# Recognition of a predicted anti-sigma F protein by a nanobody

The target was a predicted anti-sigma F protein from Desulforapulum autotrophicum, or possibly one domain of it. Its binding site was largely helical, with hydrophobic side chains bordered by charged ones.

Target sequence: MKRVSWPAELASLPLLQEHVETLAQQSGLGPKRLIQLSIALEEVVMNIINHAYAPAETGKISIGFEDQGDQVFISISDTGVAFNPLGMAAPDVKSNLMDRPIGGLGVMMVKKFMDKVAYERCNNENTLHLTFNKTE

Starting nanobody (VHH): QVQLVETGGGLVQPGGSLRLSCTASGFTYNLLLMTWYRQAPGKQRELVAVIVASNGRSNYTDSVRGRFTISRDNTKNMVYLQMNSLKPEDTAVYYCNVDDSDSWGQGTQVTVSS

Co-folded model of the target and the binder:
Amino acid sequence: MKRVSWPAELASLPLLQEHVETLAQQSGLGPKRLIQLSIALEEVVMNIINHAYAPAETGKISIGFEDQGDQVFISISDTGVAFNPLGMAAPDVKSNLMDRPIGGLGVMMVKKFMDKVAYERCNNENTLHLTFNKTE
Amino acid sequence: QVQLVETGGGLVQPGGSLRLSCTASGFTYNLLLMTWYRQAPGKQRELVAVIVASNGRSNYTDSVRGRFTISRDNTKNMVYLQMNSLKPEDTAVYYCNVDDSDSWGQGTQVTVSS
Repeated sequence: MKRVSWPAELASLPLLQEHVETLAQQSGLGPKRLIQLSIALEEVVMNIINHAYAPAETGKISIGFEDQGDQVFISISDTGVAFNPLGMAAPDVKSNLMDRPIGGLGVMMVKKFMDKVAYERCNNENTLHLTFNKTE
Repeated sequence: QVQLVETGGGLVQPGGSLRLSCTASGFTYNLLLMTWYRQAPGKQRELVAVIVASNGRSNYTDSVRGRFTISRDNTKNMVYLQMNSLKPEDTAVYYCNVDDSDSWGQGTQVTVSS
């Protein structure tokens, strides 16, 4: 799996999105799946920027992409503090507006768009593994 | 449960404009994803536009890009679709959705006469 890295900062987001979305388009994802991938990718990357590194620390985000025919695999890694975004509680959709945690919705939508999501922590590296079918 | 009400459809000539509105209720303010879909007779429902509620980032299916604009008002729990330069192929029932809910409204009919 070929990997590309960026600084873990907001300015990197459009660059890494363009990279991954270009590969996804070349792999045959349709316009709706590309929209869903772009949104999910932003949520995952923003979680790394906001949670993985101290505010004065500039870390890295590494992304791997692989076309598997009917689906694509995307791995997203950082070397920040151990943080499993999948362990966040699902939002309570019956709560009033003031009770619902704002940060948890992104993970819920990533899980809805992806066919498989898995987290690992190995060798001081967080890796989120995403599987994305090319059709809904 | 989530309830969705679409309004603003109508009959319009090619090249005309319409603004659709969707009121969503029965949920918390933490909507992540707001969408417009459309369904022409005999066809599957297709995505038209999507907006991320928290930051306003949007995207469109290719056939409407540059002509349609999705927007939202989080204080009113509303999502809008501004449709310009309408074509006969835009004729469909338009539906909104929030956070990929299983709930659907009745939709609003848009008809573009050729």

All structures were predicted, and each mutation's effect was inferred from the computed interface, not measured. Numbering runs sequentially along each chain and follows no antibody scheme. The starting nanobody served as the first lead.

1. The first variant combined p.Leu31Ile + p.Leu33Phe + p.Asn59Lys. In the binder's CDR1, Leu31 had no stable contact and Leu33 lay against target Phe113; in CDR2, Asn59 met target Ile35. This form was predicted to perform far better and became the current lead. In a shifted pose, Phe33 touched target Met109, Lys112 and Phe113. Lys59 lay along target Ile35 and Ile39, hydrogen-bonded to Ser38 and formed a salt bridge with Glu42, while binder Ile31 stayed unengaged. The broad ring and the long, charge-tipped chain probably both helped, though neither was tested alone.

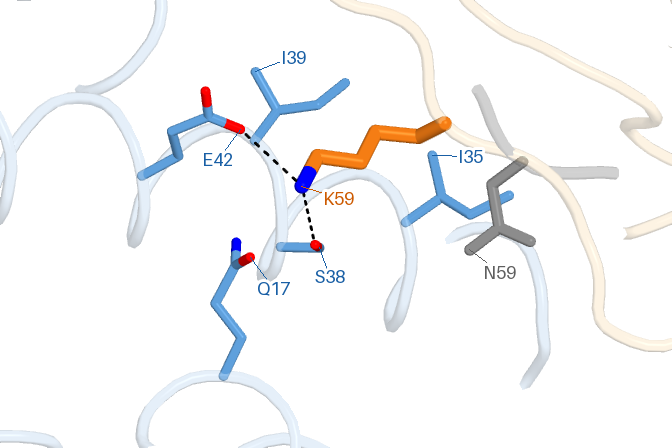
The p.Asn59Lys site, with the old side chain in gray, the new in orange, and target residues including Ile35, Ser38, Ile39 and Glu42 in blue. Here and below, any dashes link polar atoms that lie close in one sampled model; the text follows the consensus of the predictions, so the two can differ.

2. The mutation p.Phe33Val replaced the ring that touched target Met109, Lys112 and Phe113. It was predicted to make a much looser binder and was dropped. No reliable pose emerged, suggesting that a short, branched side chain could not span this patch.

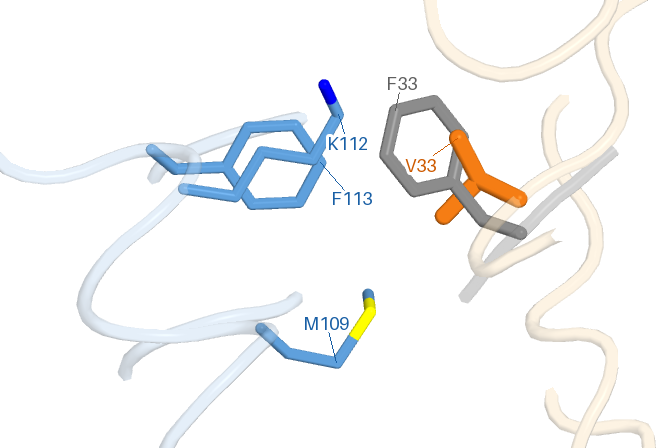
The p.Phe33Val site beside target Met109, Lys112 and Phe113.

3. In p.Ile31Asp + p.Ser54Asn + p.Asp99Arg, Ile31 had been free of steady contacts, Ser54 had rested on target Leu105, and CDR3 Asp99 had grazed target Lys112. Predicted affinity turned out far lower, and the lead stood. The complex could not be modelled with confidence. Arginine may have been repelled by the target lysine, but the other mutations could have contributed.

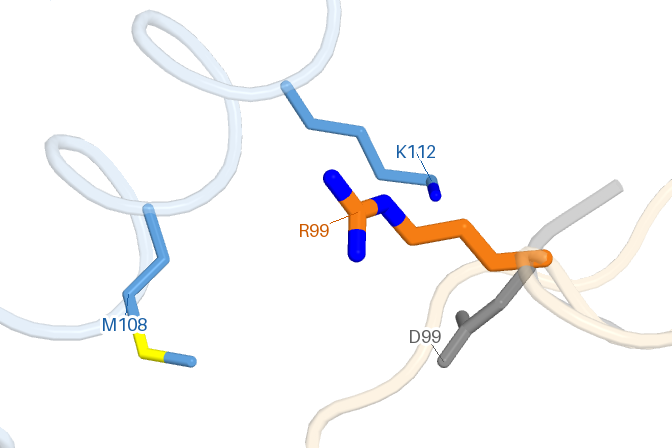
The p.Asp99Arg mutation, overlaid on the earlier pose near target Met108 and Lys112.

4. The variant p.Leu32Tyr + p.Ser54Gly + p.Arg57Phe altered Leu32, which touched target Met108 and Met109; Ser54, on target Leu105; and Arg57, salt-bridged to target Glu42. In the prediction it performed far worse than the current lead, and its placement was uncertain. Crowding by tyrosine and loss of a polar partner for the glutamate were both plausible causes.

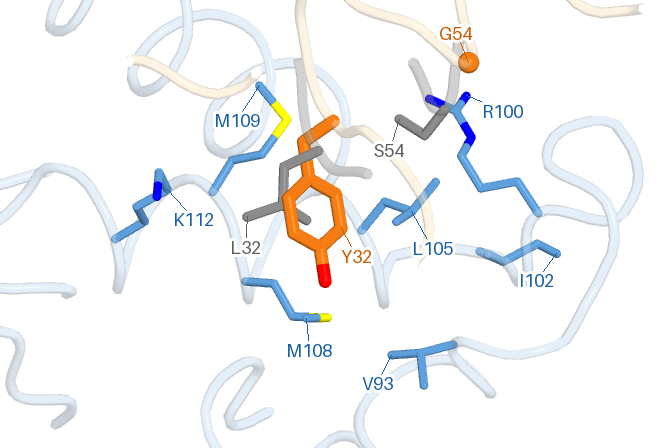
The p.Leu32Tyr + p.Ser54Gly sites near target Leu105, Met108 and Met109.

5. The pair p.Phe33Ile + p.Asp100His replaced the ring on target Met109, Lys112 and Phe113 and an aspartate paired with target Lys32. The expected result was a far looser binder, which was not kept. No dependable pose was found. Like valine, isoleucine may have covered too little of the patch, and removing the salt bridge may have added to the cost.

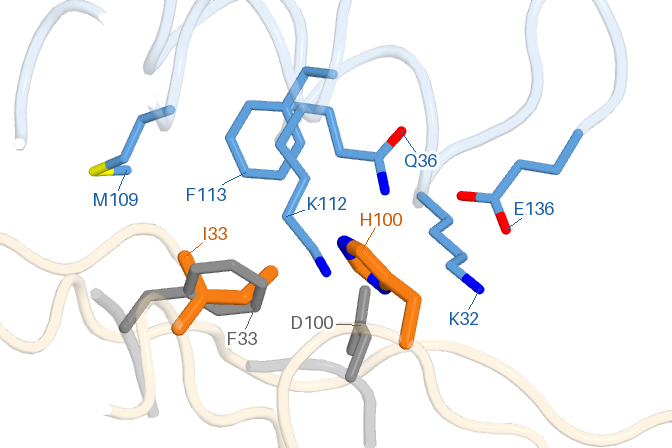
The p.Phe33Ile + p.Asp100His sites with target Lys32, Met109, Lys112 and Phe113.

6. Before p.Asn30Leu + p.Ser54Trp, Asn30 had no regular partner and Ser54 touched target Leu105. Computed affinity came out higher, and this variant became the current lead. Leu30 reached target Val93 and Leu105, while Trp54 covered target Leu105, Gly106 and Met109. Binder Val52 lost contact with target Ile39, and binder Asn55 lost a hydrogen bond to target Glu43. Burial of more nonpolar surface by one or both new residues probably outweighed those losses.

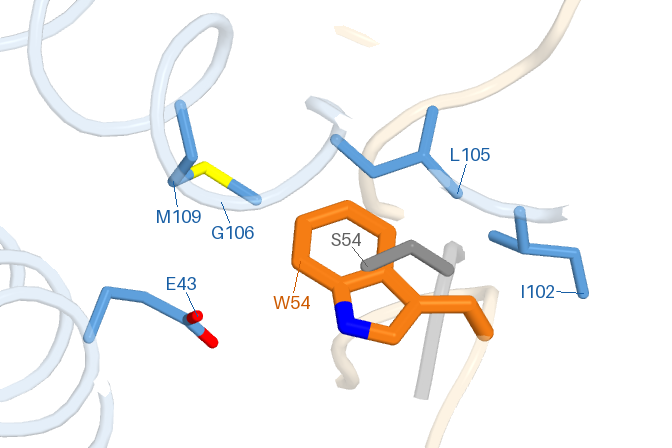
The p.Ser54Trp site with target Leu105, Gly106 and Met109.

7. The mutation p.Ser58Thr changed a CDR2 residue without a stable target contact. This form was predicted to perform on a par with the current lead and was not adopted. Threonine also found no partner, so its extra methyl group presumably mattered little.

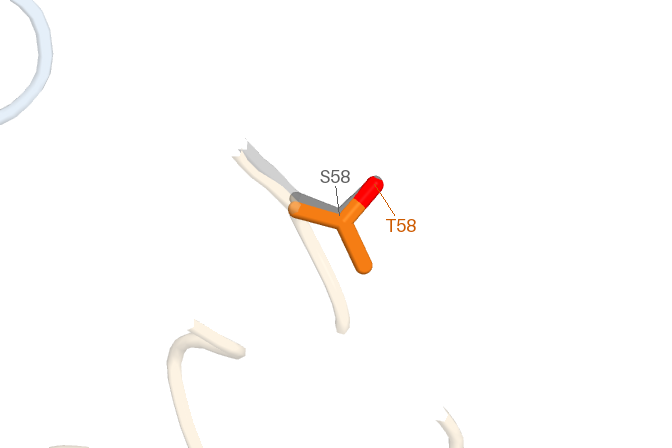
The p.Ser58Thr site, with no target residue near enough to draw.

8. The variant p.Tyr29Met + p.Leu32His + p.Phe33Lys remodelled CDR1. Tyr29 had brushed target Val93, while Leu32 and Phe33 together had covered target Met108, Met109, Lys112 and Phe113. Binding was predicted to be much looser than the lead's, and no trustworthy pose resulted. Polar and charged replacements probably suited this largely nonpolar surface poorly.

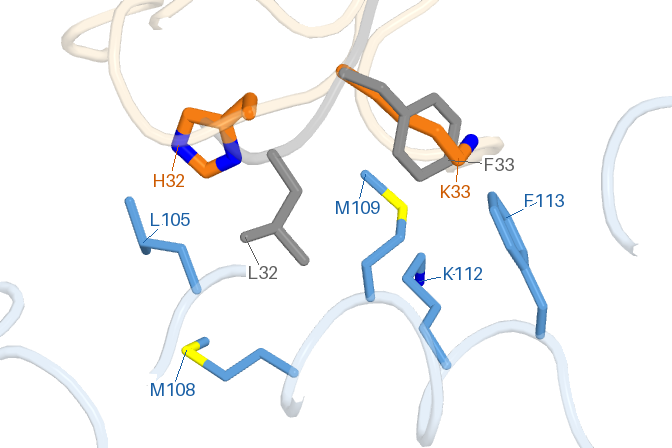
The p.Leu32His + p.Phe33Lys mutations, overlaid on the earlier pose beside target Met108, Met109, Lys112 and Phe113.

9. In p.Leu30Val + p.Arg57His + p.Asp99Gln, Leu30 had touched target Val93 and Leu105, Arg57 had paired with target Glu42, and Asp99 had shared a backbone hydrogen bond with target Lys112. Predicted affinity was essentially unchanged, and the lead stayed. Val30 met target Val93, Arg100 and Met108, His57 hydrogen-bonded to target Glu42, and Gln99 only skimmed target Lys112. Binder Lys59 lost its salt bridge. Neither ion pair with Glu42 therefore seemed indispensable, although gains and losses could have cancelled.

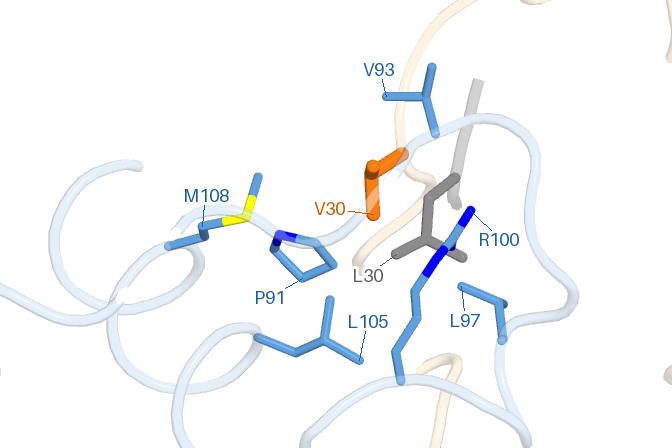
The p.Leu30Val site with target Val93, Arg100, Leu105 and Met108.

10. The pair p.Thr28Ala + p.Leu32Val shortened Thr28, in marginal contact with target Val93, and Leu32, which lay on target Met108 and Met109. The modelled form performed far worse than the current lead and could not be placed reliably. Lost reach toward the methionines seemed the likelier cause, though position 32 was not tested alone.

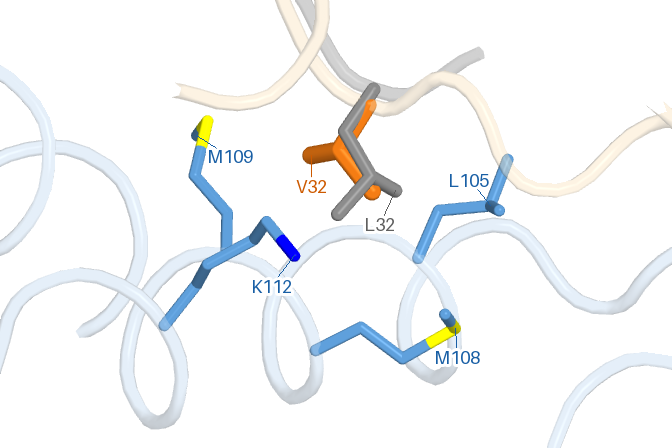
The p.Leu32Val site near target Met108 and Met109.

11. The mutation p.Asn55Asp put a negative charge on a residue that lightly touched target Glu43. It was predicted to make a tighter binder, which became the current lead. Asp55 itself held no steady contact. Binder Arg57 gained a salt bridge with target Glu43, and binder Thr61 moved from target Ile35 to Pro31. The benefit was probably indirect, perhaps through repositioning of the arginine.

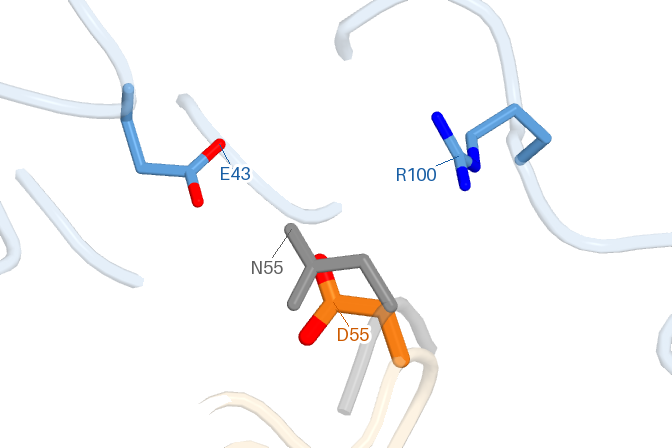
The p.Asn55Asp site with target Glu43 and Arg100.

12. The variant p.Leu30Asn + p.Phe33Leu + p.Lys59Asn restored three starting residues. Leu30 had touched target Pro91, Val93 and Leu105; Phe33, target Met109, Lys112 and Phe113; and Lys59, target Ile35, Ser38, Ile39 and Glu42. Computed affinity fell below the lead's. In a shifted pose, Asn30 hydrogen-bonded to the target backbone at Asn96 and Asp99, Leu33 met target Gln36 and Phe113, and Asn59 met target Pro31 and Ile35. The new contacts apparently did not repay the lost packing, which included that of binder Leu32 on target Met108.

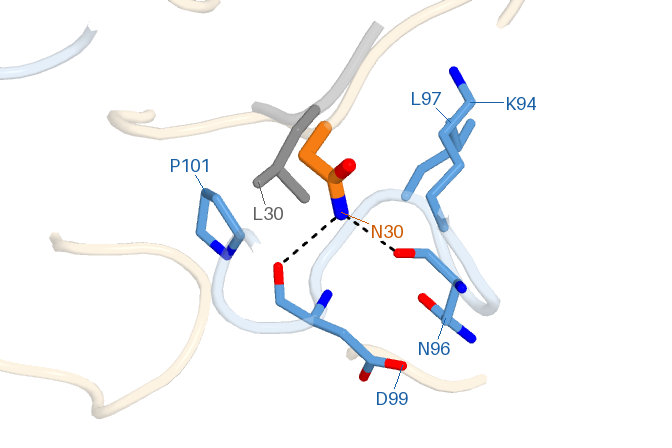
The p.Leu30Asn site near target Lys94, Asn96 and Asp99, with the earlier binder overlaid on the new pose.

13. The mutation p.Val50Trp enlarged a CDR2 residue seated on target Ile35 and Ile39. This form was predicted to perform worse than the current lead. Tryptophan kept both partners and added target Gln36 and Phe113, so the contacts alone did not explain the decline. Its bulk may have strained the fit.

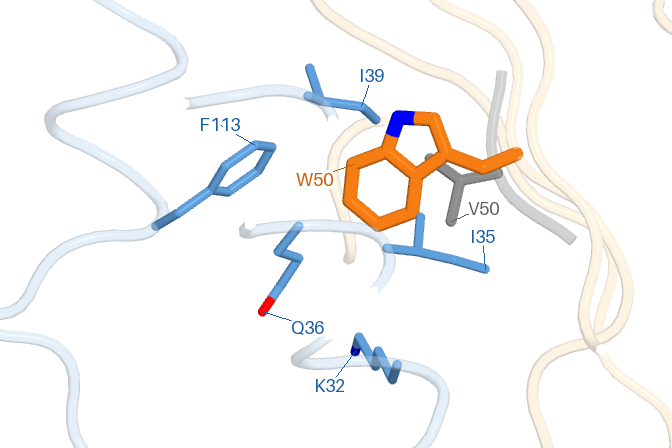
The p.Val50Trp site with target Ile35, Gln36, Ile39 and Phe113.

14. Before p.Arg57Tyr + p.Lys59Arg, Arg57 paired with target Glu42 and Glu43, and Lys59 reached across target Ile35 and Ile39 to Ser38 and Glu42. The variant was predicted to bind far more loosely and was set aside. Tyr57 hydrogen-bonded to target Gln17 and rested on Ile39 and Glu42, while Arg59 formed its salt bridge with target Glu21. Binder Asp55 now lay close to target Glu42. Since variant 9 had tolerated lost salt bridges, the likelier problem was leaving Glu42 without a polar partner and beside a like charge.

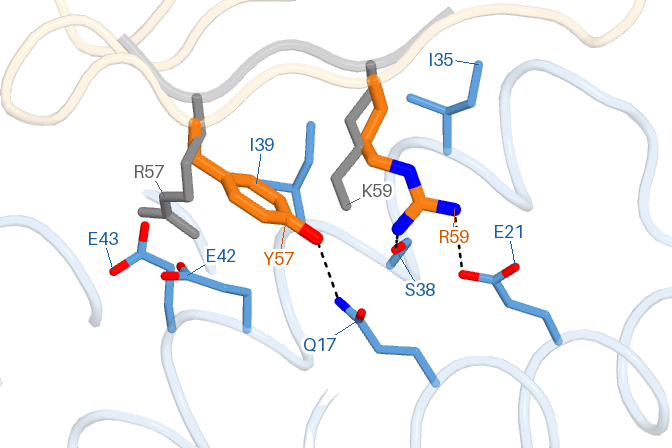
The p.Arg57Tyr + p.Lys59Arg sites with target Gln17, Glu21, Glu42 and Glu43.

15. The mutation p.Phe33Arg exchanged the ring on target Met109, Lys112 and Phe113 for a long cation. Predicted affinity turned out far below the lead's, with no convincing pose. Size alone appeared insufficient, and a positive charge probably fitted badly among nonpolar groups and a lysine.

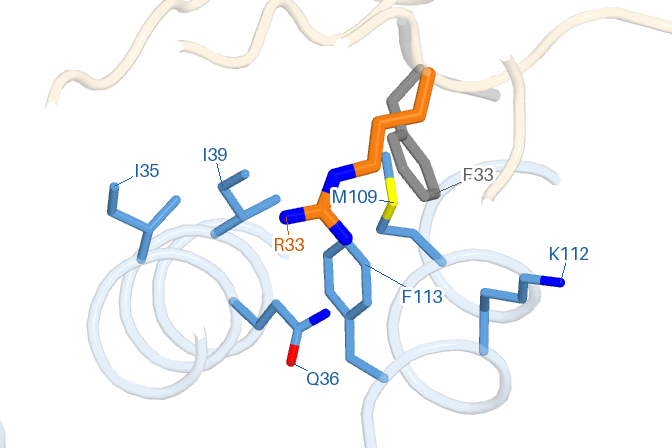
The p.Phe33Arg mutation, overlaid on the earlier pose near target Met109, Lys112 and Phe113.

16. The pair p.Leu32Lys + p.Val52Thr changed Leu32, on target Met108 and Met109, and Val52, which in this lead touched target Ile39 and Met109. The form was computed to perform far worse than the current lead, and its binding mode was unresolved. Either mutation may have incurred the cost of burying a polar group against hydrophobic side chains.

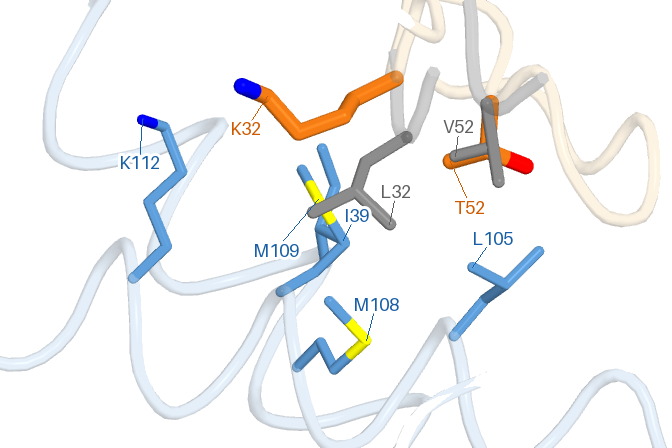
The p.Leu32Lys + p.Val52Thr sites with target Ile39, Met108 and Met109.

The best design was variant 11, predicted to bind far better than the starting nanobody. It carried p.Asn30Leu + p.Leu31Ile + p.Leu33Phe + p.Ser54Trp + p.Asn55Asp + p.Asn59Lys.

Final sequence: QVQLVETGGGLVQPGGSLRLSCTASGFTYLILFMTWYRQAPGKQRELVAVIVAWDGRSKYTDSVRGRFTISRDNTKNMVYLQMNSLKPEDTAVYYCNVDDSDSWGQGTQVTVSS

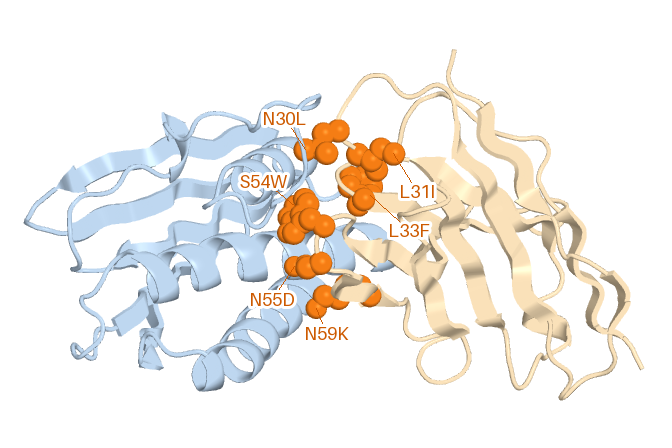
The final complex, with the target in pale blue, the binder in pale orange, and side chains differing from the start as orange spheres.

The predictions favored hydrophobic coverage of the target helix from Leu105 to Phe113 and of nearby Val93. On the binder, the clearest preference was for aromatic Phe33. Combined mutations also supported Leu32, leucine or valine at 30, and Trp54. Compact valines at 50 and 52 suited the surface around target Ile39.

Near target Glu42 and Glu43, the models favored cationic or hydrogen-bonding partners, supplied by binder Arg57 and Lys59 with apparently indirect help from Asp55. They disfavored smaller or charged residues at 33, tryptophan at 50, every combination that replaced Leu32, and an unpaired target Glu42 beside a binder acid.